Side-chain swaps in a minibinder against a staphylococcal MarR protein

A lysine stood at one end of the site on the target, a MarR family regulatory protein from Staphylococcus, with binder methionines against it and glutamates pairing with its charge. From there the first helix of the 65-residue binder ran across polar ground to a hydrophobic patch, while the second helix lay alongside. Nothing was measured: all structures and outcomes here were computed predictions.

Target sequence: MTNYAVQTIREIQEIALKSKFDANEAIQDLGLSAQQGRIIKYIYTHQDQSVSQKDLADYFNVSTASIGGSLKVLEKHNYIKRTRKHENARQYDIIVLPLGESIIDDFDKKIKENNEKYKSFLSEEDFKTLHELLVKIKTQF

Starting binder: SEVILILKIMMNISEMVDVIDDYNAMKEMEGPDSPEFKDFAKDSKDNLKEIKEKIYDLKEELEQQ

The two are predicted to dock like this:
Amino acid sequence: MTNYAVQTIREIQEIALKSKFDANEAIQDLGLSAQQGRIIKYIYTHQDQSVSQKDLADYFNVSTASIGGSLKVLEKHNYIKRTRKHENARQYDIIVLPLGESIIDDFDKKIKENNEKYKSFLSEEDFKTLHELLVKIKTQF
Amino acid sequence: SEVILILKIMMNISEMVDVIDDYNAMKEMEGPDSPEFKDFAKDSKDNLKEIKEKIYDLKEELEQQ
Repeated sequence: MTNYAVQTIREIQEIALKSKFDANEAIQDLGLSAQQGRIIKYIYTHQDQSVSQKDLADYFNVSTASIGGSLKVLEKHNYIKRTRKHENARQYDIIVLPLGESIIDDFDKKIKENNEKYKSFLSEEDFKTLHELLVKIKTQF
Repeated sequence: SEVILILKIMMNISEMVDVIDDYNAMKEMEGPDSPEFKDFAKDSKDNLKEIKEKIYDLKEELEQQ
């Protein structure tokens, strides 16, 4: 009897990696990775609430070192700026600069176009069922 | 459980892809001979080494299951 739990997790791994590379390819003309685009967008939509490097690491579930590298790239592009809000703050506030703001609409458009192809893979009903099952798995973390 | 360990390994692999993407972006912007790129590349290598150690530890734990 085949153990579907292990097989299912292997399928999830393959889908996740392919989806990541598909997104990167879809937006490569913008000079960004999909993760960099998601970081800019997160900062833009939350910057009225003070966004720190730690907040980003927690949200994206990666180390602060990994986020730090991404932020250096985004600063070099002049898409974001890091500021120390208070003299004794342990964290920096991060804001999106006008150039970074201008690229968000293009990023969203390209990601939406890329994601349209996935809609036909299953029925709406089957996607709903899959979503509920994936949420159940995710809550075990 | 085995499932959770496998998923954690995948999450670390995905993080390595992000670090490599950032490395390539900085190399393109600064050029391979730039002192700024060389410093960034060293930090990227150190970070990748740490992520690889996390993957190794998770694989050992998986083998103990």

Each variant was built on the working design, the best so far, and compared with it. Swaps always refer to binder residues.

The first variant, M11T, S14W and M29Q, came out behind in the prediction. All lay on the first helix. T11 only grazed target N61, where methionine had packed. W14 traded a hydrogen bond to target K20 for packing on A16 and K20, and Q29 kept target H77 but lost V73 and K76. Thinner packing at 11 and 29 may have contributed.

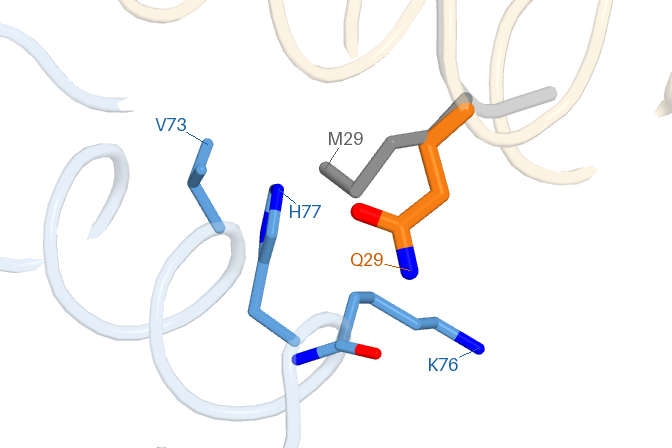
M29Q beside target V73, K76 and H77, with the old side chain gray, the new one orange and target residues blue. These views use one predicted model apiece and draw its polar contacts as dashes; some don't hold up in repeat predictions, and the text doesn't count them.

E36N with N47E, on the second helix, was predicted to be damaging. Neutral N36 lost the salt bridge to target K76. E47 kept a hydrogen bond to target S66 and added one to S63, which apparently did not compensate.

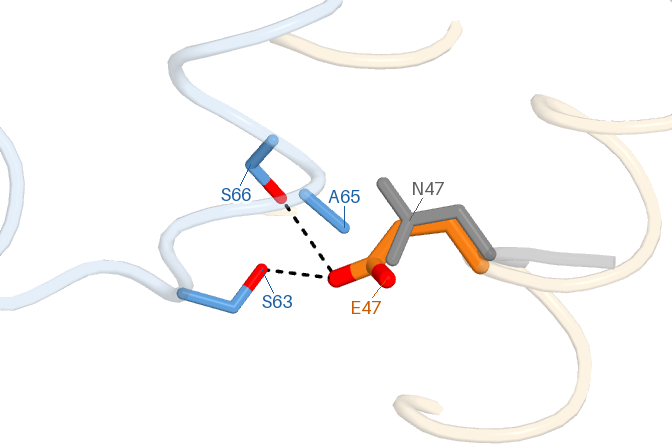
N47E with target S63, A65 and S66.

I4W and D21L together fell far behind in the prediction. I4 had packed against target Q140 and F141, while D21 had hydrogen-bonded to N24 and rested on S33. The variant could not be placed reliably, so crowding by tryptophan and leucine's inability to hydrogen-bond remained only possible causes.

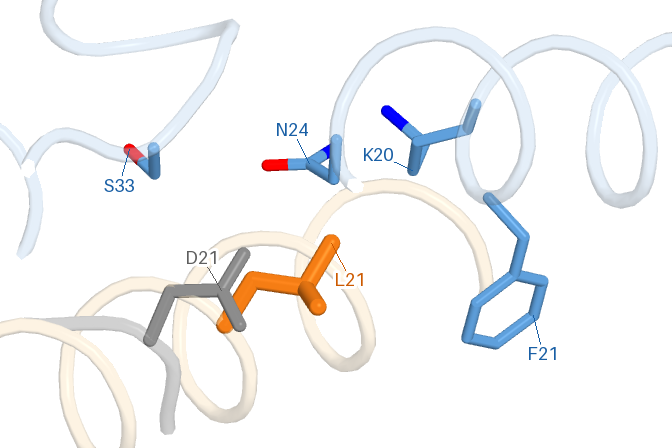
D21L with target K20, F21, N24 and S33.

Pairing V3P with F40Y was predicted to be severely damaging, and the binder's position became uncertain. V3 had touched target A5 and I9, and F40 had lain against G69 and K72. Proline may have disturbed the start of the helix, but the swaps could not be separated.

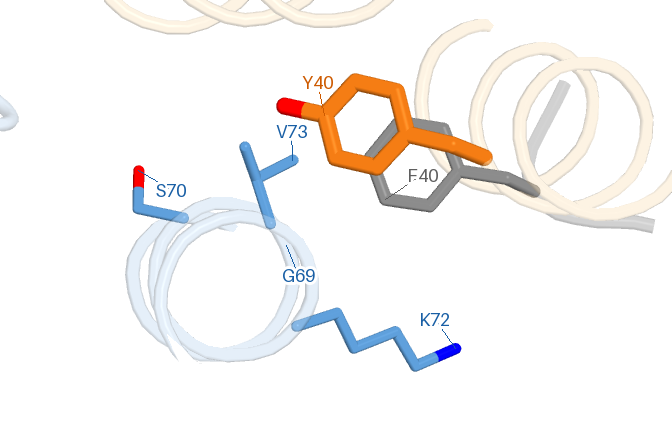
F40Y with target G69, S70, K72 and V73.

L7I, D22F and A25R came out far behind in the prediction, without a dependable placement. L7 had packed on target I9 and F141, and the small A25 on V73. D22 had hydrogen-bonded to target Q36 and S70, bonds that a phenyl ring could not supply.

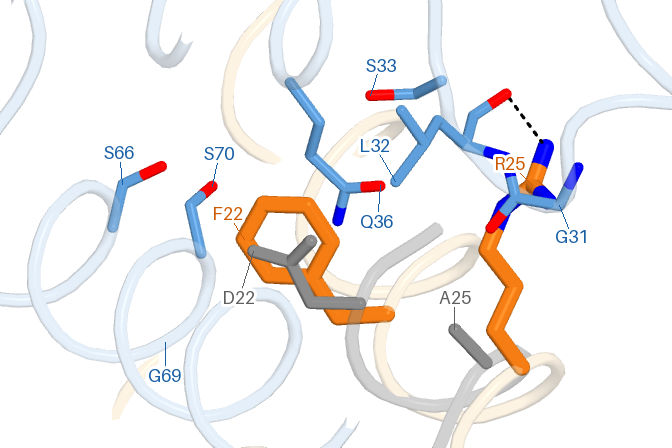
D22F and A25R near target S33, Q36, S66, G69 and S70.

The combination of I6S and V17L was predicted to be advantageous. S6 gave up packing on target I9 but kept the backbone hydrogen bond to Q13. L17 met target K20 and F21, as valine had. Elsewhere, binder M10 gained contact with target L17, binder V19 with target S66, and binder N47 with target A65, suggesting a closer overall fit. Both swaps entered the working design.

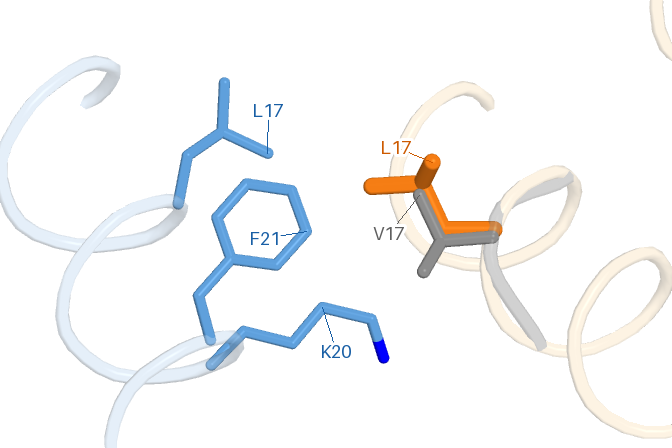
V17L with target L17, K20 and F21.

For L17Q, D22N and M26E, the predicted damage was large, and no reliable complex emerged. Polar groups replaced side chains that had packed on target K20 and F21 (from 17) and K72, V73 and K76 (from 26). N22 also removed the charge facing target Q36 and S70. Any of these could have mattered.

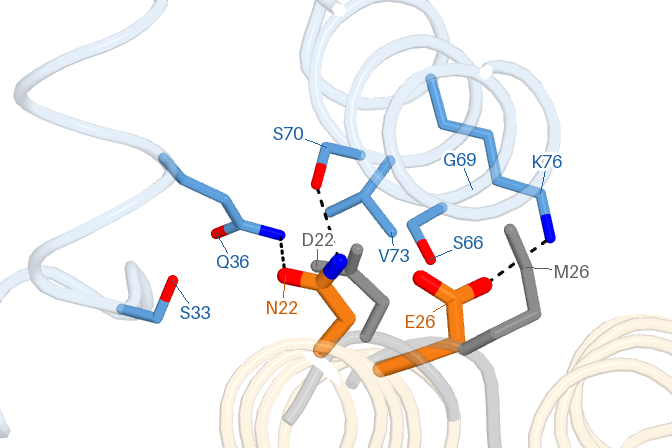
D22N and M26E near target Q36, S70, V73 and K76.

M10T with D57K was predicted to be tolerated. The shorter T10 lost target L17 but stayed against Q13 and hydrogen-bonded to it, perhaps an even trade. Position 57 had no lasting target contact with either charge. Neither swap was kept.

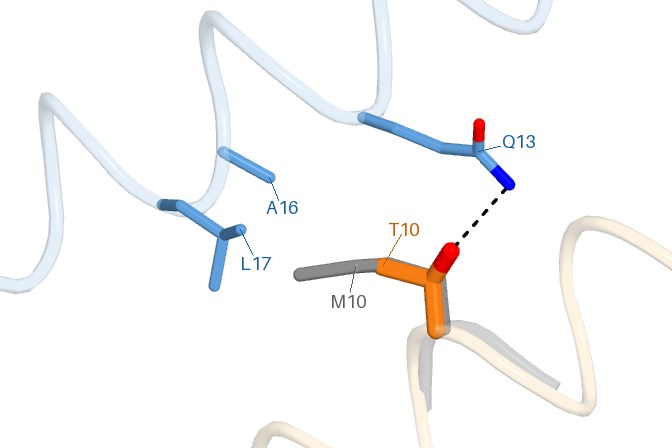
M10T with target Q13, A16 and L17.

The prediction put S6T, D18Y and F40H behind. T6 exchanged the backbone bond to target Q13 for packing on I9, and H40 still lay on G69 and K72. Y18 packed on target K20, Q35 and V62 but gave up the K20 salt bridge, a plausible cost even though binder D21 picked one up.

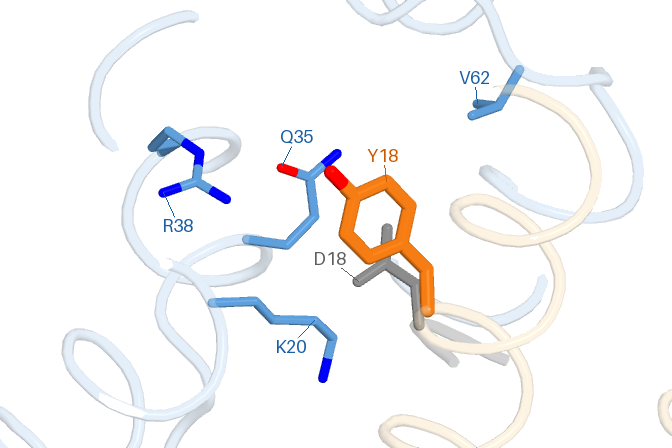
D18Y with target K20, Q35, R38 and V62.

M10Q and D22M were predicted to be strongly damaging. Q10 lost target L17 and bonded to the backbone of Q13. M22 still packed among target Q36, G69, S70 and V73, but the aspartate's hydrogen bonds were gone. Filling this polar space was apparently not enough.

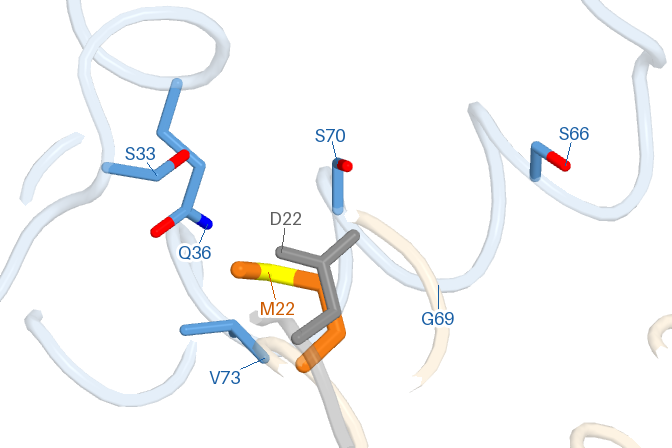
D22M among target Q36, G69, S70 and V73.

D43P plus I51R came out level in the prediction. P43 lost the salt bridge to target K72, and R51 brushed S63 where isoleucine had brushed S66. That bridge seemed dispensable, although the contacts did not explain why a helical proline cost so little. The working design stayed unchanged.

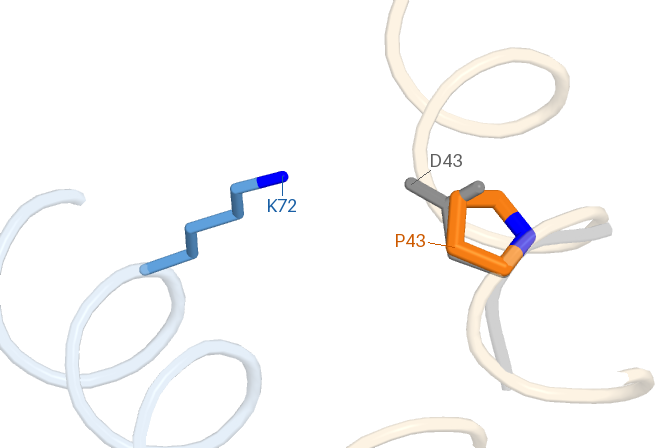
D43P beside target K72.

With E15Q and F40K, the variant dropped far behind in the prediction and had no trustworthy placement. E15 had packed on target V62 and hydrogen-bonded to S66 and to both the side chain and backbone of S63. Glutamine removed its charge, while K40 put a positive charge where a ring had met target K72.

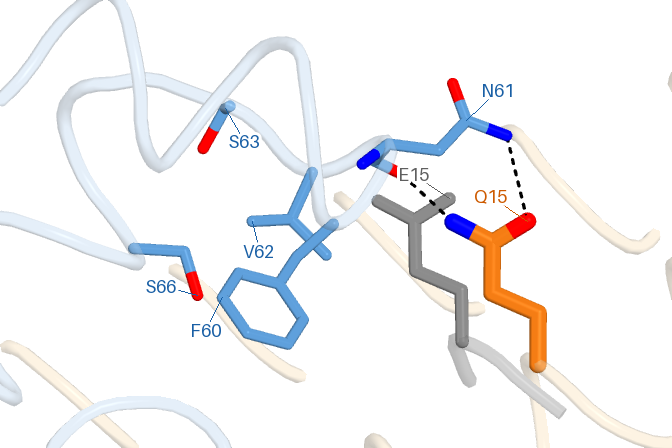
E15Q near target V62, S63 and S66.

M29K together with F40D was predicted to be heavily damaging. K29 held target H77 but lost V73 and K76. D40 left target G69 and K72 for a salt bridge with K76. Binder S6, M10 and V19 also lost contacts, suggesting that the whole binder had shifted.

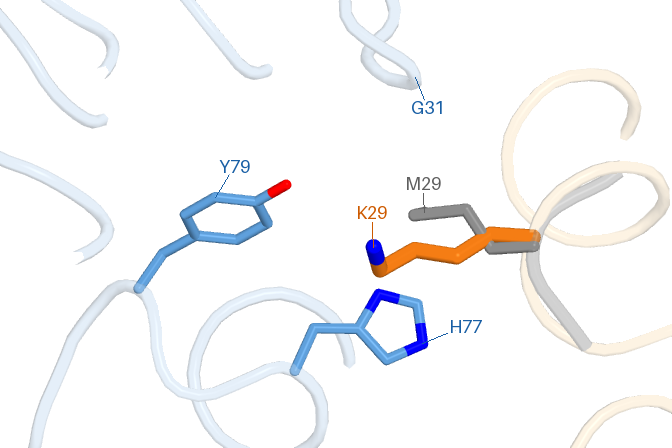
M29K near target G31, H77 and Y79, with the old binder overlaid on the new pose.

E2D and E15Q came out far behind in the prediction. Position 2 had no persistent target contact before or after, whereas Q15 lost its hold on target V62, S63 and S66. That pointed to E15Q, presumably because a carboxylate accepts bonds from serine hydroxyls and backbone better than a neutral amide does.

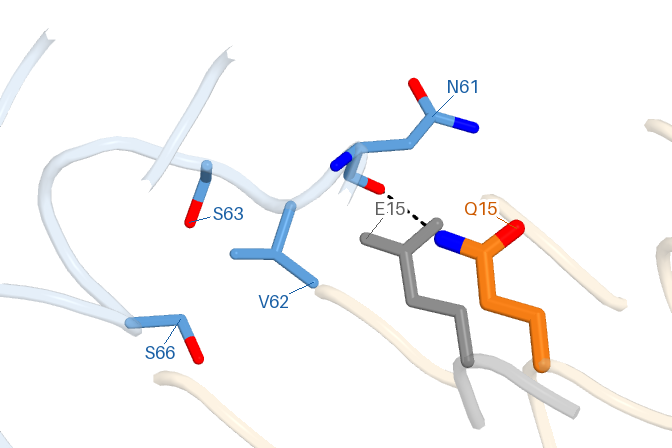
E15Q with target N61, V62, S63 and S66.

A large setback was predicted for M10I with F40Y. The branched I10 kept target Q13 and touched I9 in place of L17. Y40 stayed on target G69 but lost K72, and binder D22 slipped off G69. These modest changes did not readily explain the size of the drop.

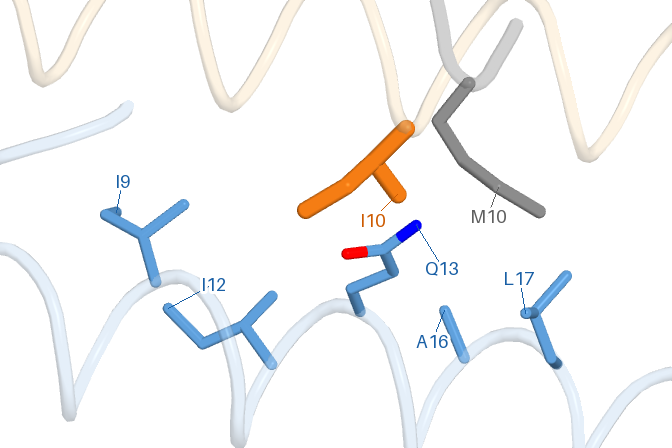
M10I with target I9, I12, Q13, A16 and L17.

V3F, I13R and S14L came out ahead in the prediction. Where valine had reached only target I9, F3 spread across A5, T8, I9 and I137. L14 packed on target L17, whereas serine had merely grazed K20, and position 13 remained out of contact. Binder M10 moved from target L17 to I12, and binder D21 gained a salt bridge to target K20. Fuller hydrophobic coverage was a likely reason, though no swap was isolated. All were carried into the working design.

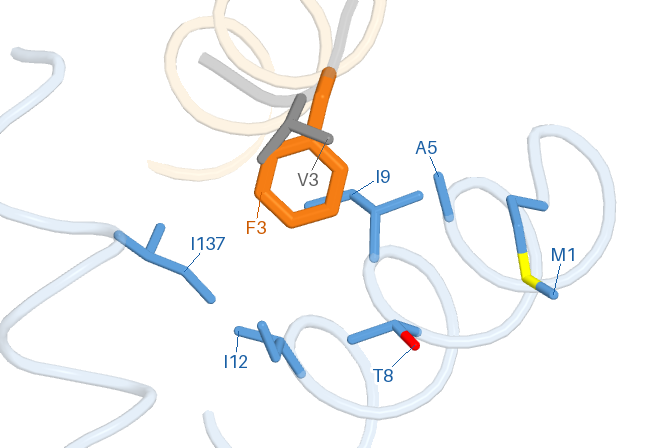
V3F with target A5, T8, I9, I12 and I137.

M10T, K27R and F40Y were predicted to be tolerated. T10 lost target I12 but hydrogen-bonded to Q13, and position 27 stayed clear of the target. This time Y40 kept both target G69 and K72 and bonded to the G69 backbone, so tyrosine could fit in this setting. The swaps were not retained.

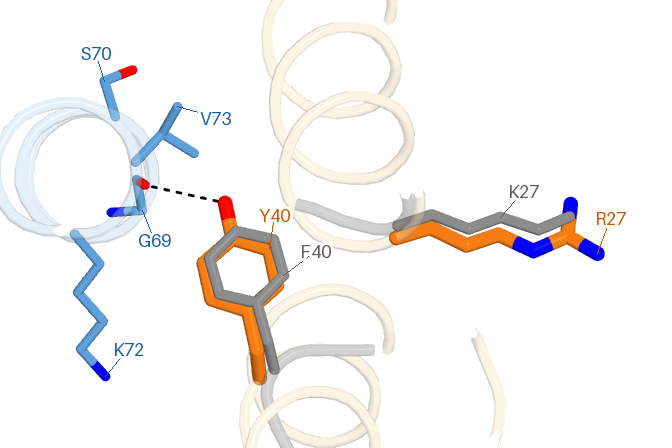
F40Y and K27R, with target G69, S70, K72 and V73.

The prediction showed no real change for M16A with M29I, and neither was adopted. Position 16 made no steady contact either way. I29 lost target V73 but, unlike glutamine and lysine earlier, stayed against K76 as well as H77, which may have sufficed.

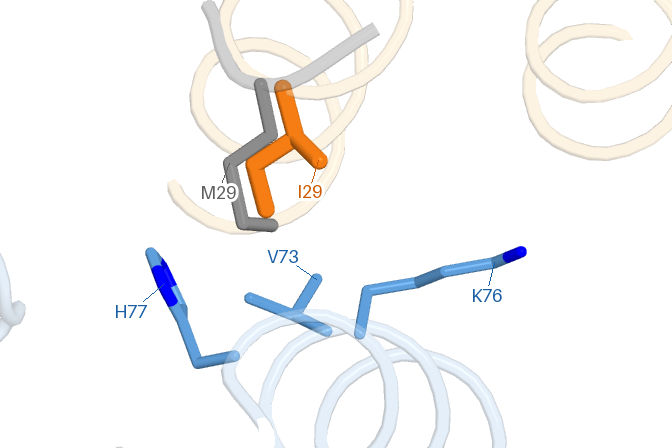
M29I with target V73, K76 and H77.

The best design overall carried V3F, I6S, I13R, S14L and V17L. It came out ahead of the start, with a confidently predicted interface.

Final binder: SEFILSLKIMMNRLEMLDVIDDYNAMKEMEGPDSPEFKDFAKDSKDNLKEIKEKIYDLKEELEQQ

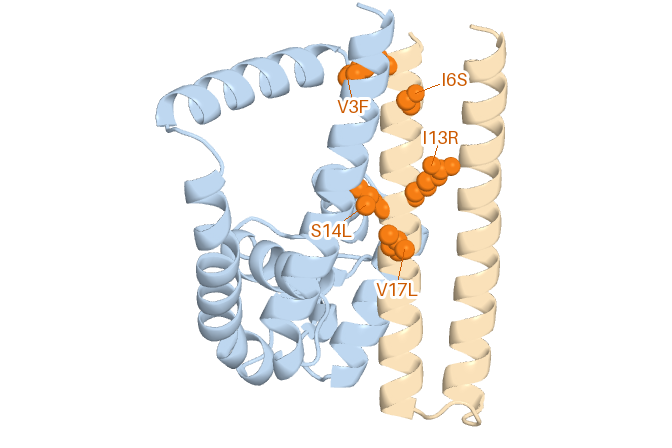
The final complex, with the target pale blue, the binder pale orange and the side chains that differ from the start as orange spheres.

Because the swaps came in groups, lessons about single positions remained inferences. The predictions favored a first helix with hydrophobic ends and an acidic middle. At one end, binder F3, I4 and L7 covered the patch around target I9, I137 and F141, followed by leucines at 14 and 17 against target L17 and K20. At the other, M26 and a nonpolar residue at 29 lay along target K76 and its neighbors.

In the middle, the predictions favored carboxylates: E15 for target S63 and S66, D22 for Q36 and S70, and D18 and D21 around K20. On the second helix they favored E36 near target K76 and phenylalanine, or in one setting tyrosine, at 40 against G69 and K72. Positions 16, 27, 43, 51 and 57 appeared more forgiving, as did threonine at 10. The changes to avoid were removing the central acids, even for matching amides at 15 or 22, and putting a charge at 40 or a polar side chain at 29.